# Designing a nanobody against Shewanella YggL

The target is YggL, a 50S ribosome-binding protein from Shewanella. The site pairs a helical face with a neighbouring strand, offering both hydrophobic and acidic side chains.

Target sequence: MKLDKVTTKKRRLRKKLFLGEFQQLGMRIHCQLSCRDLDLVEQLLNDLIDMMHEYKLLICVDAGTDELNALIWPGSSYSSISDTDKQLVLNWLEQRPEVNELNDLGTLDVHHDHF

Starting nanobody: QVQLVESGGGLVQAGGSLRLSCAASGSGFILLERGWYRQAPGKQRELVATITSGGILNYADSVKGRFTISRDNAKNTVYLQMNSLKPEDTAVYYCRHAYLDRGVEVRYWGQGTQVTVSS

Folding the sequences together gives this model.
């Protein structure tokens, strides 16, 4: 009883702060782009956001005509990016004609690291 | 869908002034922050000035007192007033918008505008 209460408070705090077993890791990527104008970048972003929604992934994205950087992680609570999800994202981007170079930069803590 | 229109760059003598504008159009997004960054040849892109949707300002030390960021929310436009320009201010200046689109944080860069300050 007493130990269970202390453990529950510790676990609830870890969950609130996304620590330990509740840590979420995302994939960090960089692409070089060959977009002639911002309309093409906007279309890529719209398609990318649609793809994220379809596969229940979340994203924070930084993009312009020359490059795109993204942090991508699962929409399900307290889950980290899987190898299956990574391959889906990388394959989707590699098929885009505007993507010249695609780099997987490893994982990053979605809540505590700076993207 | 956001579209950015940058203007106001050009050639100016040292001590002069320029005003950059960056207008955004589109709907269905929540604005978080707007700002200006610059990149000189062979250097990394650096923050110049930002303003959050709540009005919090941030300036690089090298431009404080000379540059002023402002906004006109009715026109979805952010401005950078650049006074007392120096040759070291020569760079491509990029507008950047951070916004939420369908729950996604997007940081979107303009194409850039050249500012050249001659001695």
């Amino acid at each position: 009883m007493k130990l269970d209460k202390v453990t529950t408070k510790k676990r609830r705090l870890r969950k609130k702060l996304f620590l330990g077993e509740f840590q979420q890791l995302g994939m960090r990527i960089h692409c070089q782009l060959s977009c002639r104008d911002l309309d093409l970048v906007e279309q890529l972003l719209n398609d990318l956001i649609d793809m994220m929604h379809e596969y229940k992934l979340l994203i924070c994205v930084d993009a312009g005509t020359d490059e795109l950087n993204a942090l991508i992680w699962p929409g399900s609570s307290y889950s980290s990016i899987s190898d299956t999800d990574k391959q889906l994202v990388l394959n989707w981007l590699e098929q885009r004609p505007e993507v010249n170079e695609l780099n997987d930069l490893g994982t990053l803590d979605v809540h505590h690291d700076h993207f | 869908q956001v579209q950015l229109v940058e203007s106001g760059g050009g050639l100016v003598q040292a001590g002069g002034s320029l005003r950059l504008s960056c207008a955004a159009s589109g709907s269905g997004f929540i604005l978080l922050e707007r700002g200006w960054y610059r990149q000189a040849p062979g250097k990394q892109r650096e923050l110049v000035a930002t303003i959050t949707s709540g009005g919090i300002l941030n300036y690089a030390d090298s431009v404080k007192g000379r540059f002023t960021i402002s906004r006109d929310n009715a026109k979805n436009t952010v401005y950078l007033q650049m006074n007392s320009l120096k040759p070291e201010d020569t760079a491509v200046y990029y507008c950047r918008h951070a916004y939420l689109d369908r729950g996604v944080e997007v940081r979107y860069w303009g194409q850039g505008t050249q500012v050249t300050v001659s001695s």

Residues are numbered sequentially along each chain, not by an antibody scheme. All structures here are computed, and every verdict on binding is a prediction drawn from the modelled interface, not a measurement.

Each mutant is built on the best design so far, called the working design, and compared with it. Swaps are always in the nanobody, and lie in its CDR3 loop unless stated otherwise.

## 1. Position 102

Q: Arg102 forms a salt bridge with target Asp50, a hydrogen bond with Asn46 and a contact with Ile49. What does swapping arginine 102 to serine do?

A: It is expected to hurt, and the model cannot place the mutant reliably. Serine probably lacks the reach and charge to engage target Asp50.

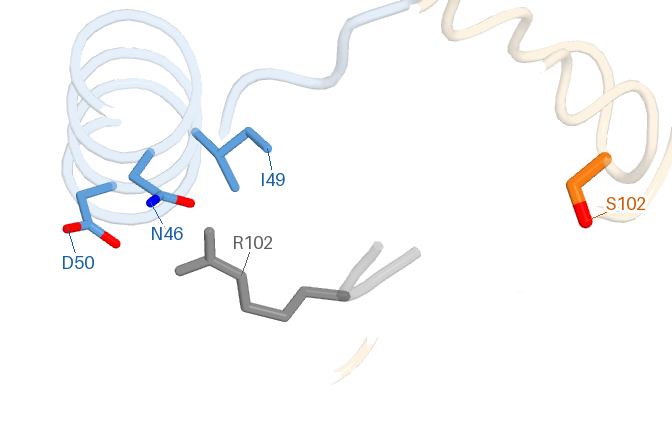
Arg102 (gray) to serine (orange), overlaid on the earlier pose, with target Asn46, Ile49 and Asp50 (blue). Each close-up shows one of several predicted models, with close polar atoms joined by dashes; the description keeps to bonds found in a majority of the models.

## 2. Positions 105 and 106

Q: Glu105 touches target Cys60 and pairs backbones with Val61, which Val106 also contacts. What about glutamate 105 to leucine with valine 106 to alanine?

A: The pair is expected to hurt, leaving the binding geometry uncertain. Alanine offers less hydrophobic surface, but either swap could be responsible.

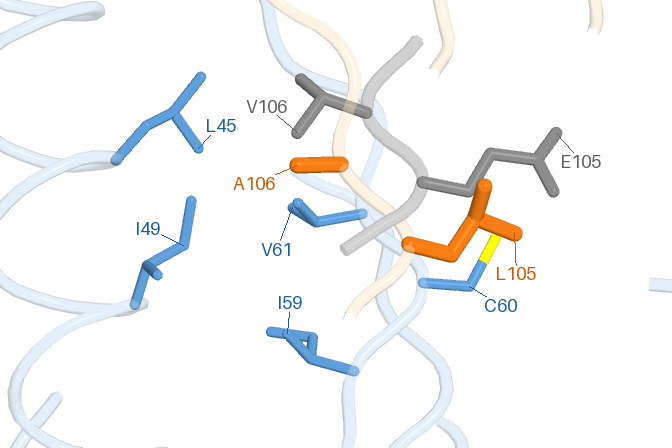
Leu105 and Ala106 near target Ile59, Cys60 and Val61.

## 3. Position 108

Q: Tyr108 lies against target Leu38, Val41 and Leu45, and hydrogen-bonds to the Leu38 backbone. How does tyrosine 108 to valine fare?

A: Predicted binding is about unchanged, and the working design stays. Valine only grazes target Leu38, Leu45 and Ala63, and nanobody Arg107 loses target Phe115. Apparently neither the tyrosine ring nor that contact is essential.

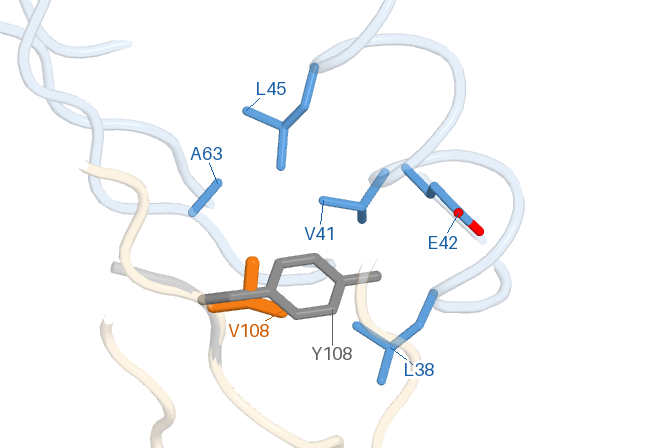
Val108 near target Leu38, Leu45 and Ala63.

## 4. Position 107

Q: Arg107 pairs backbones with target Val61 and Ala63, touches Asp62 and Phe115, and hydrogen-bonds to the Phe115 backbone. What follows from arginine 107 to proline?

A: Expect it to hurt; no dependable pose emerges. Proline removes a positive charge near target Asp62 and also lacks the backbone NH used in strand pairing, and both may matter.

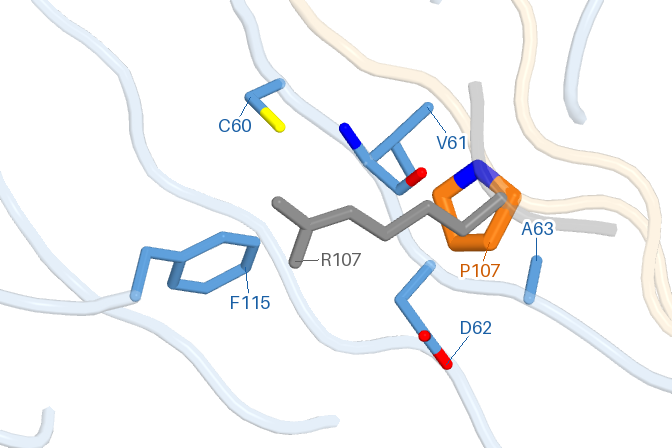
Pro107 overlaid on the earlier pose, by target Val61, Asp62 and Ala63.

## 5. Position 106

Q: Val106 rests on target Val61. What happens with valine 106 to leucine?

A: Though chemically mild, the swap is expected to hurt, and the docking becomes uncertain. Valine's compact, beta-branched shape probably suits this strand better.

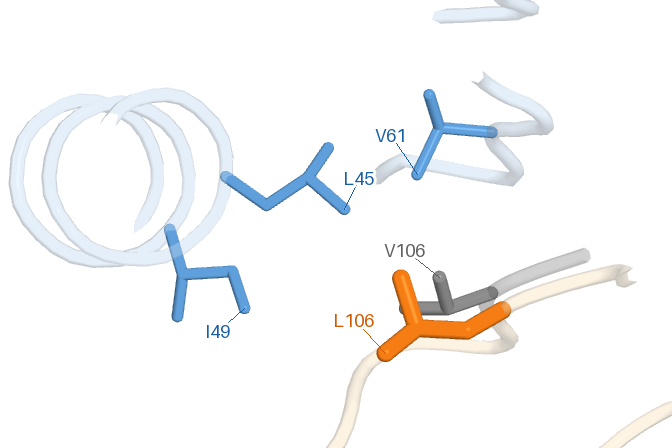
Leu106 near target Leu45, Ile49 and Val61.

## 6. Position 107

Q: Arg107 runs along the target strand from Val61 to Ala63. What about arginine 107 to leucine?

A: This is expected to hurt, with no trustworthy complex modelled. Leucine can still make backbone hydrogen bonds, so the arginine side chain itself seems important, perhaps for its charge beside target Asp62.

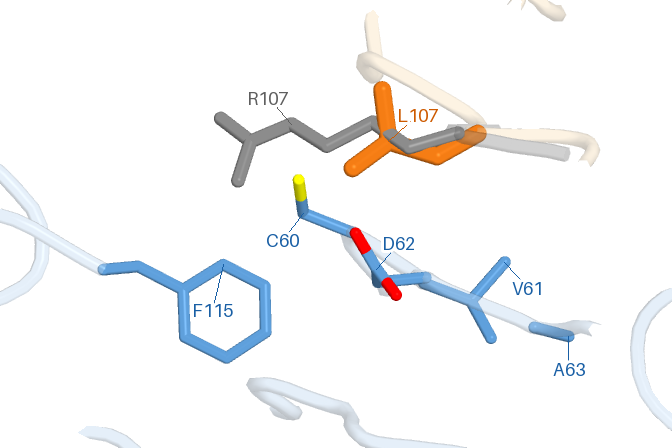
Leu107 overlaid on the earlier pose, by target Asp62 and Phe115.

## 7. Positions 107 and 108

Q: Arg107 meets the target strand, and Tyr108 the helix around Leu45. How do arginine 107 to methionine and tyrosine 108 to serine fare together?

A: They are expected to hurt, and the pose is unresolved. Methionine is long but uncharged, which fits a need for arginine, though serine may contribute.

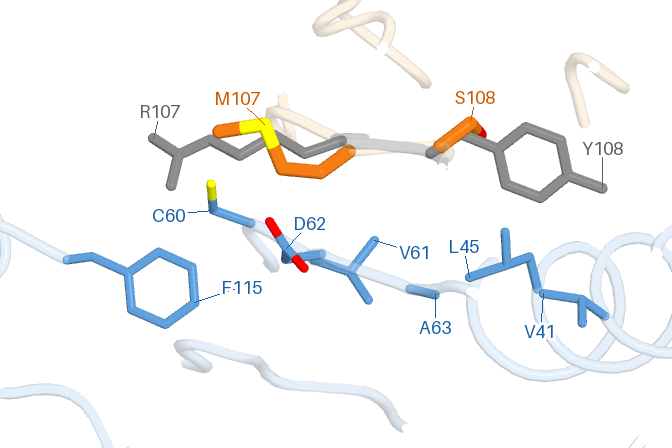
Met107 and Ser108 overlaid on the earlier pose, by target Leu45 and Asp62.

## 8. Positions 102 and 108

Q: Arg102 bridges to target Asp50, while Tyr108 covers Leu38, Val41 and Leu45. What comes of arginine 102 to glutamate with tyrosine 108 to valine?

A: The combination is expected to hurt and cannot be docked convincingly. Val108 alone is neutral, so suspicion falls on Glu102, which could repel target Asp50.

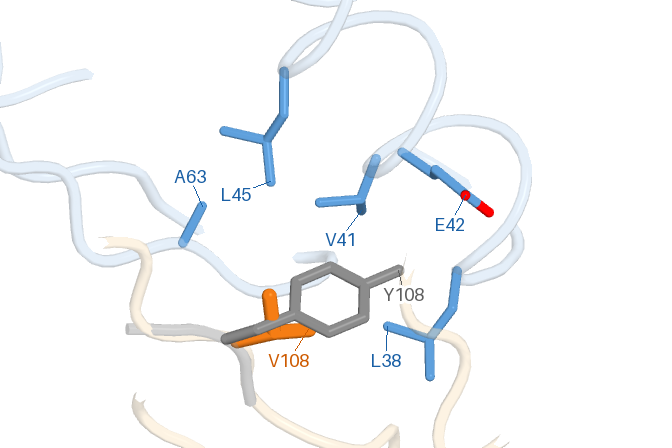
Val108 near target Leu38, Val41 and Leu45.

## 9. Position 106

Q: Val106 makes a hydrophobic contact with target Val61. What does valine 106 to glutamate do?

A: It is expected to hurt; the model settles on no clear arrangement. Glutamate loses valine's shape and would probably put a charge against a nonpolar surface.

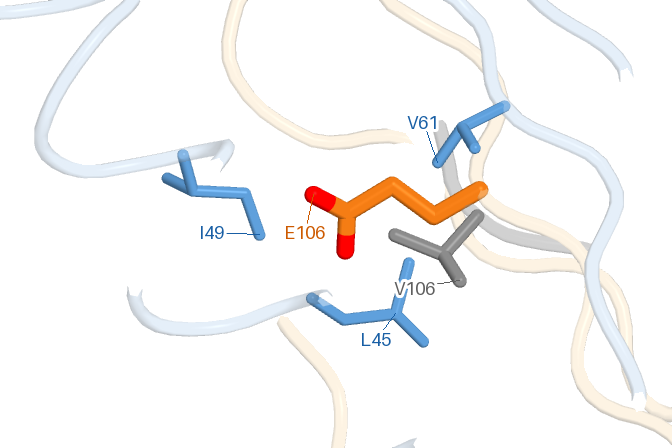
Glu106 overlaid on the earlier pose, by target Leu45, Ile49 and Val61.

## 10. Positions 106 and 108

Q: Val106 contacts target Val61, and Tyr108 the nearby helix. What about valine 106 to proline with tyrosine 108 to isoleucine?

A: Together they are expected to hurt, and the placement is unreliable. Proline may distort the pairing strand, although its effect is not isolated.

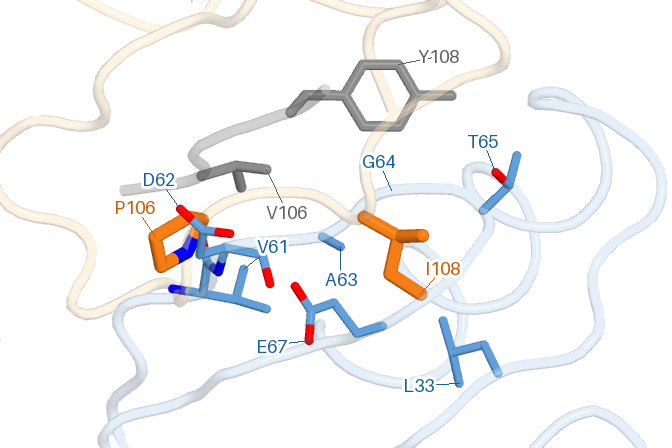
Pro106 and Ile108 overlaid on the earlier pose, with target Val61, Asp62 and Ala63.

## 11. Position 104

Q: Val104 touches target Ile49 and Ile59. How does valine 104 to tyrosine fare?

A: It is expected to help and becomes the working design. Tyrosine keeps both contacts, adds target Met52, His53 and Leu58, and hydrogen-bonds to the His53 backbone. A longer side chain probably fills the groove between helix and strand better. Elsewhere, nanobody Gln3 and Tyr108 engage target Glu42, while Arg107 loses target Phe115.

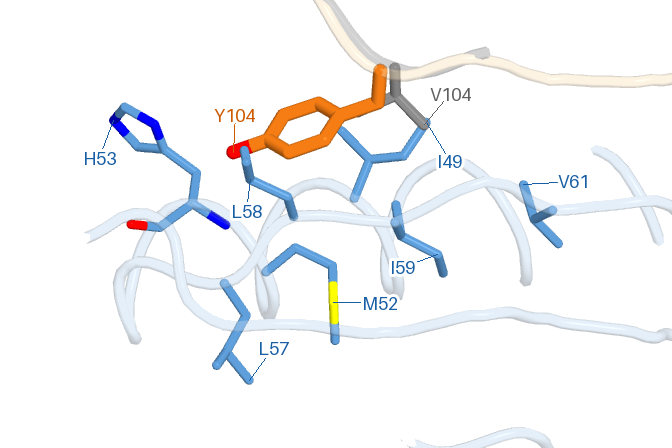
Tyr104 among target Ile49, Met52, His53, Leu58 and Ile59.

## 12. Positions 101 and 102

Q: Asp101 and Arg102 both touch target Ile49, and Arg102 also binds Asn46 and Asp50. What follows from aspartate 101 to histidine with arginine 102 to asparagine?

A: The pair is expected to hurt badly, yielding no credible pose. Losing the salt bridge is a plausible cause, but His101 may share the blame.

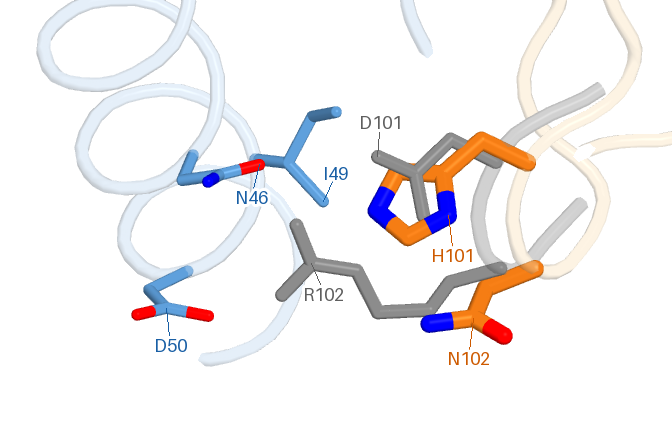
His101 and Asn102 near target Asn46, Ile49 and Asp50.

## 13. Positions 102 and 107

Q: Arg102 pairs with target Asp50, and Arg107 lies against Asp62. What about arginine 102 to histidine with arginine 107 to asparagine?

A: Expect this to hurt severely; the complex is poorly defined. Two acidic target residues lose positive neighbours at once, a likely cost that cannot be divided between the swaps.

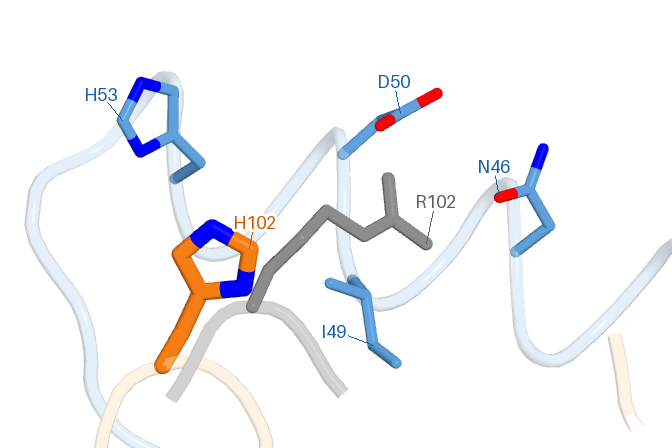
His102 overlaid on the earlier pose, by target Asn46, Ile49 and Asp50.

## 14. Position 29

Q: Phe29, in CDR1, has no consistent contact with the target. What does phenylalanine 29 to tyrosine do?

A: It is expected to help greatly and joins Tyr104 in the working design. Tyr29 touches and hydrogen-bonds to target Glu42, so the added hydroxyl probably supplies an anchor. Framework shifts may contribute too: nanobody Gln1, Val2 and Leu4 engage target Asp39, Glu42 and Leu38 respectively, while Gln3 and Tyr108 give up contacts.

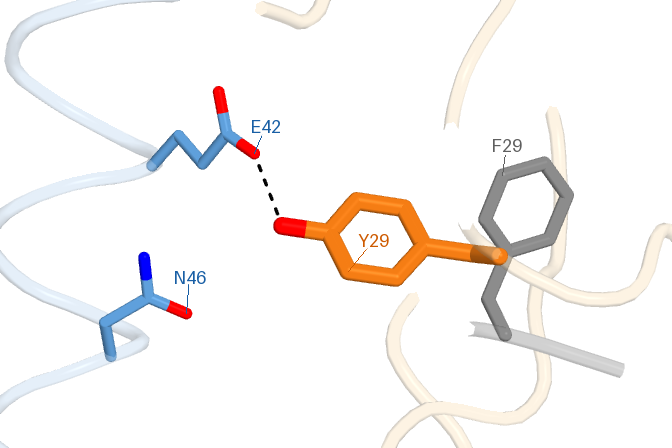
Tyr29 near target Glu42 and Asn46.

## 15. Position 105

Q: Glu105 touches target Cys60 and pairs backbones with Val61. How does glutamate 105 to lysine fare?

A: The charge reversal is expected to hurt. Lysine keeps those contacts and adds a backbone bond to target Ile59, so local contacts do not explain the result. The cost may lie farther off: nanobody Tyr29 loses target Glu42, and Leu4 loses target Leu38.

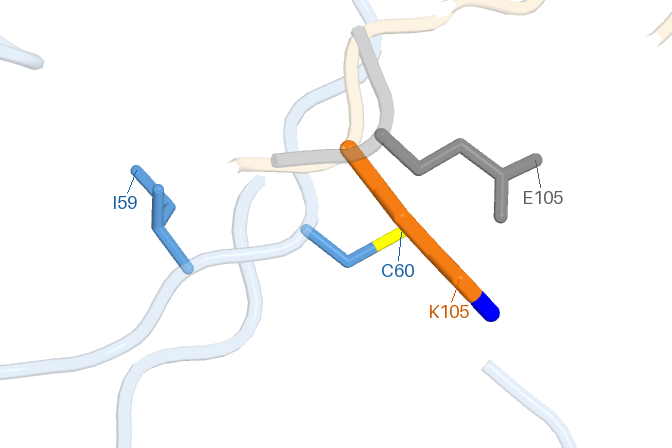
Lys105 beside target Ile59 and Cys60.

## 16. Positions 104 and 108

Q: Tyr104 now touches target Ile49, Leu58 and Ile59, while Tyr108 touches Val41, Glu42 and Leu45. What comes of tyrosine 104 to arginine with tyrosine 108 to leucine?

A: The pair is expected to help, and both swaps enter the working design. Arg104 keeps the three contacts, adds target Met52 and His53, and hydrogen-bonds to the Leu57 backbone. Leu108 touches only target Glu42. Elsewhere, nanobody Arg96 regains a salt bridge to target Asp62, and Gln3 and Leu4 engage Glu42, to which Val2 and Tyr29 lose hydrogen bonds. Arginine's long stem and polar tip plausibly suit the groove, but neither swap can be credited alone.

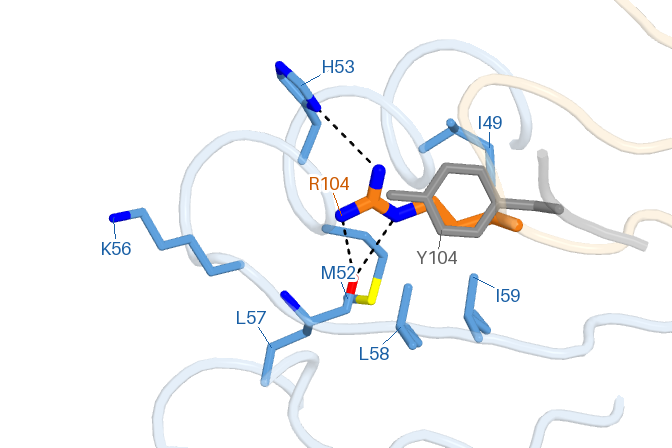
Arg104 among target Ile49, Met52, His53, Leu57 and Ile59.

## 17. Position 105

Q: Glu105 now pairs backbones with target Ile59 and Val61, and touches Cys60. What about glutamate 105 to isoleucine?

A: It is expected to hurt a great deal, with no reliable docking. Isoleucine could make the same backbone bonds, so the contacts leave this preference for glutamate unexplained.

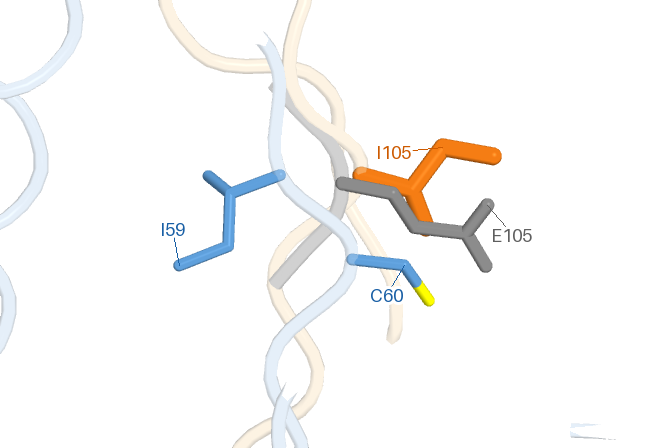
Ile105 overlaid on the earlier pose, by target Ile59 and Cys60.

## 18. Position 96

Q: Arg96 forms a salt bridge with target Asp62. What does arginine 96 to asparagine do?

A: This swap is expected to hurt sharply, and the pose becomes doubtful. Short, neutral asparagine probably cannot replace that charge pairing.

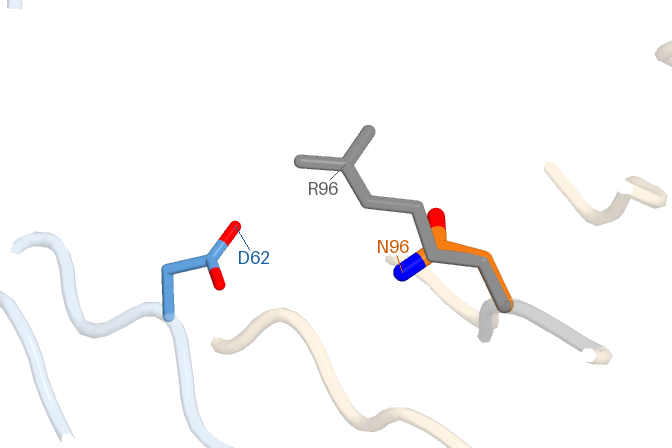
Asn96 overlaid on the earlier pose, by target Asp62.

## The resulting design

Mutant 16 is the overall best. It carries Tyr29, Arg104 and Leu108, and is predicted to bind far better than the starting nanobody, with a confidently modelled interface.

Final sequence: QVQLVESGGGLVQAGGSLRLSCAASGSGYILLERGWYRQAPGKQRELVATITSGGILNYADSVKGRFTISRDNAKNTVYLQMNSLKPEDTAVYYCRHAYLDRGREVRLWGQGTQVTVSS

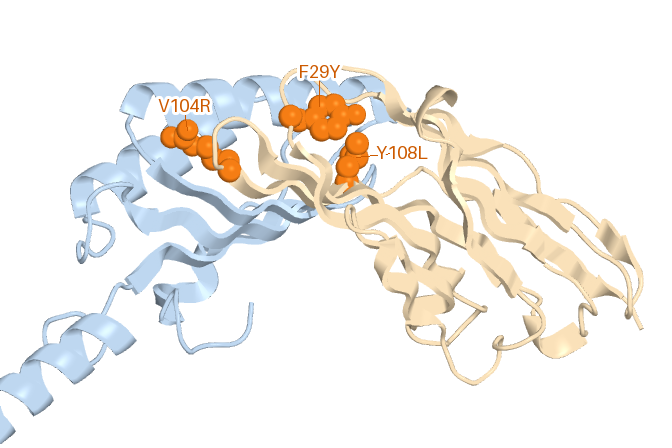
The final complex, with target pale blue, nanobody pale orange and side chains that differ from the start as orange spheres.

## What this target wants

The predictions favor a nanobody strand, through Glu105, Arg107 and framework Trp109, that pairs backbones with target Ile59, Val61 and Ala63. They favor keeping glutamate at 105 and compact valine at 106, against target Ile49 and Val61. Positive charge appears to suit the target's acids: Arg102 at Asp50, and Arg96 and Arg107 at Asp62.

Nanobody position 104 favors a long side chain with a polar tip, such as tyrosine or arginine, between target Ile49 and Ile59. Position 29 favors tyrosine over phenylalanine, although its hydrogen bond to target Glu42 does not persist. Position 108 is more forgiving and accepts valine or, alongside Arg104, leucine.

The models argue against removing the arginines at 96, 102 or 107, putting proline in the pairing strand, or replacing Glu105 or Val106, even with a residue as similar as leucine is to valine.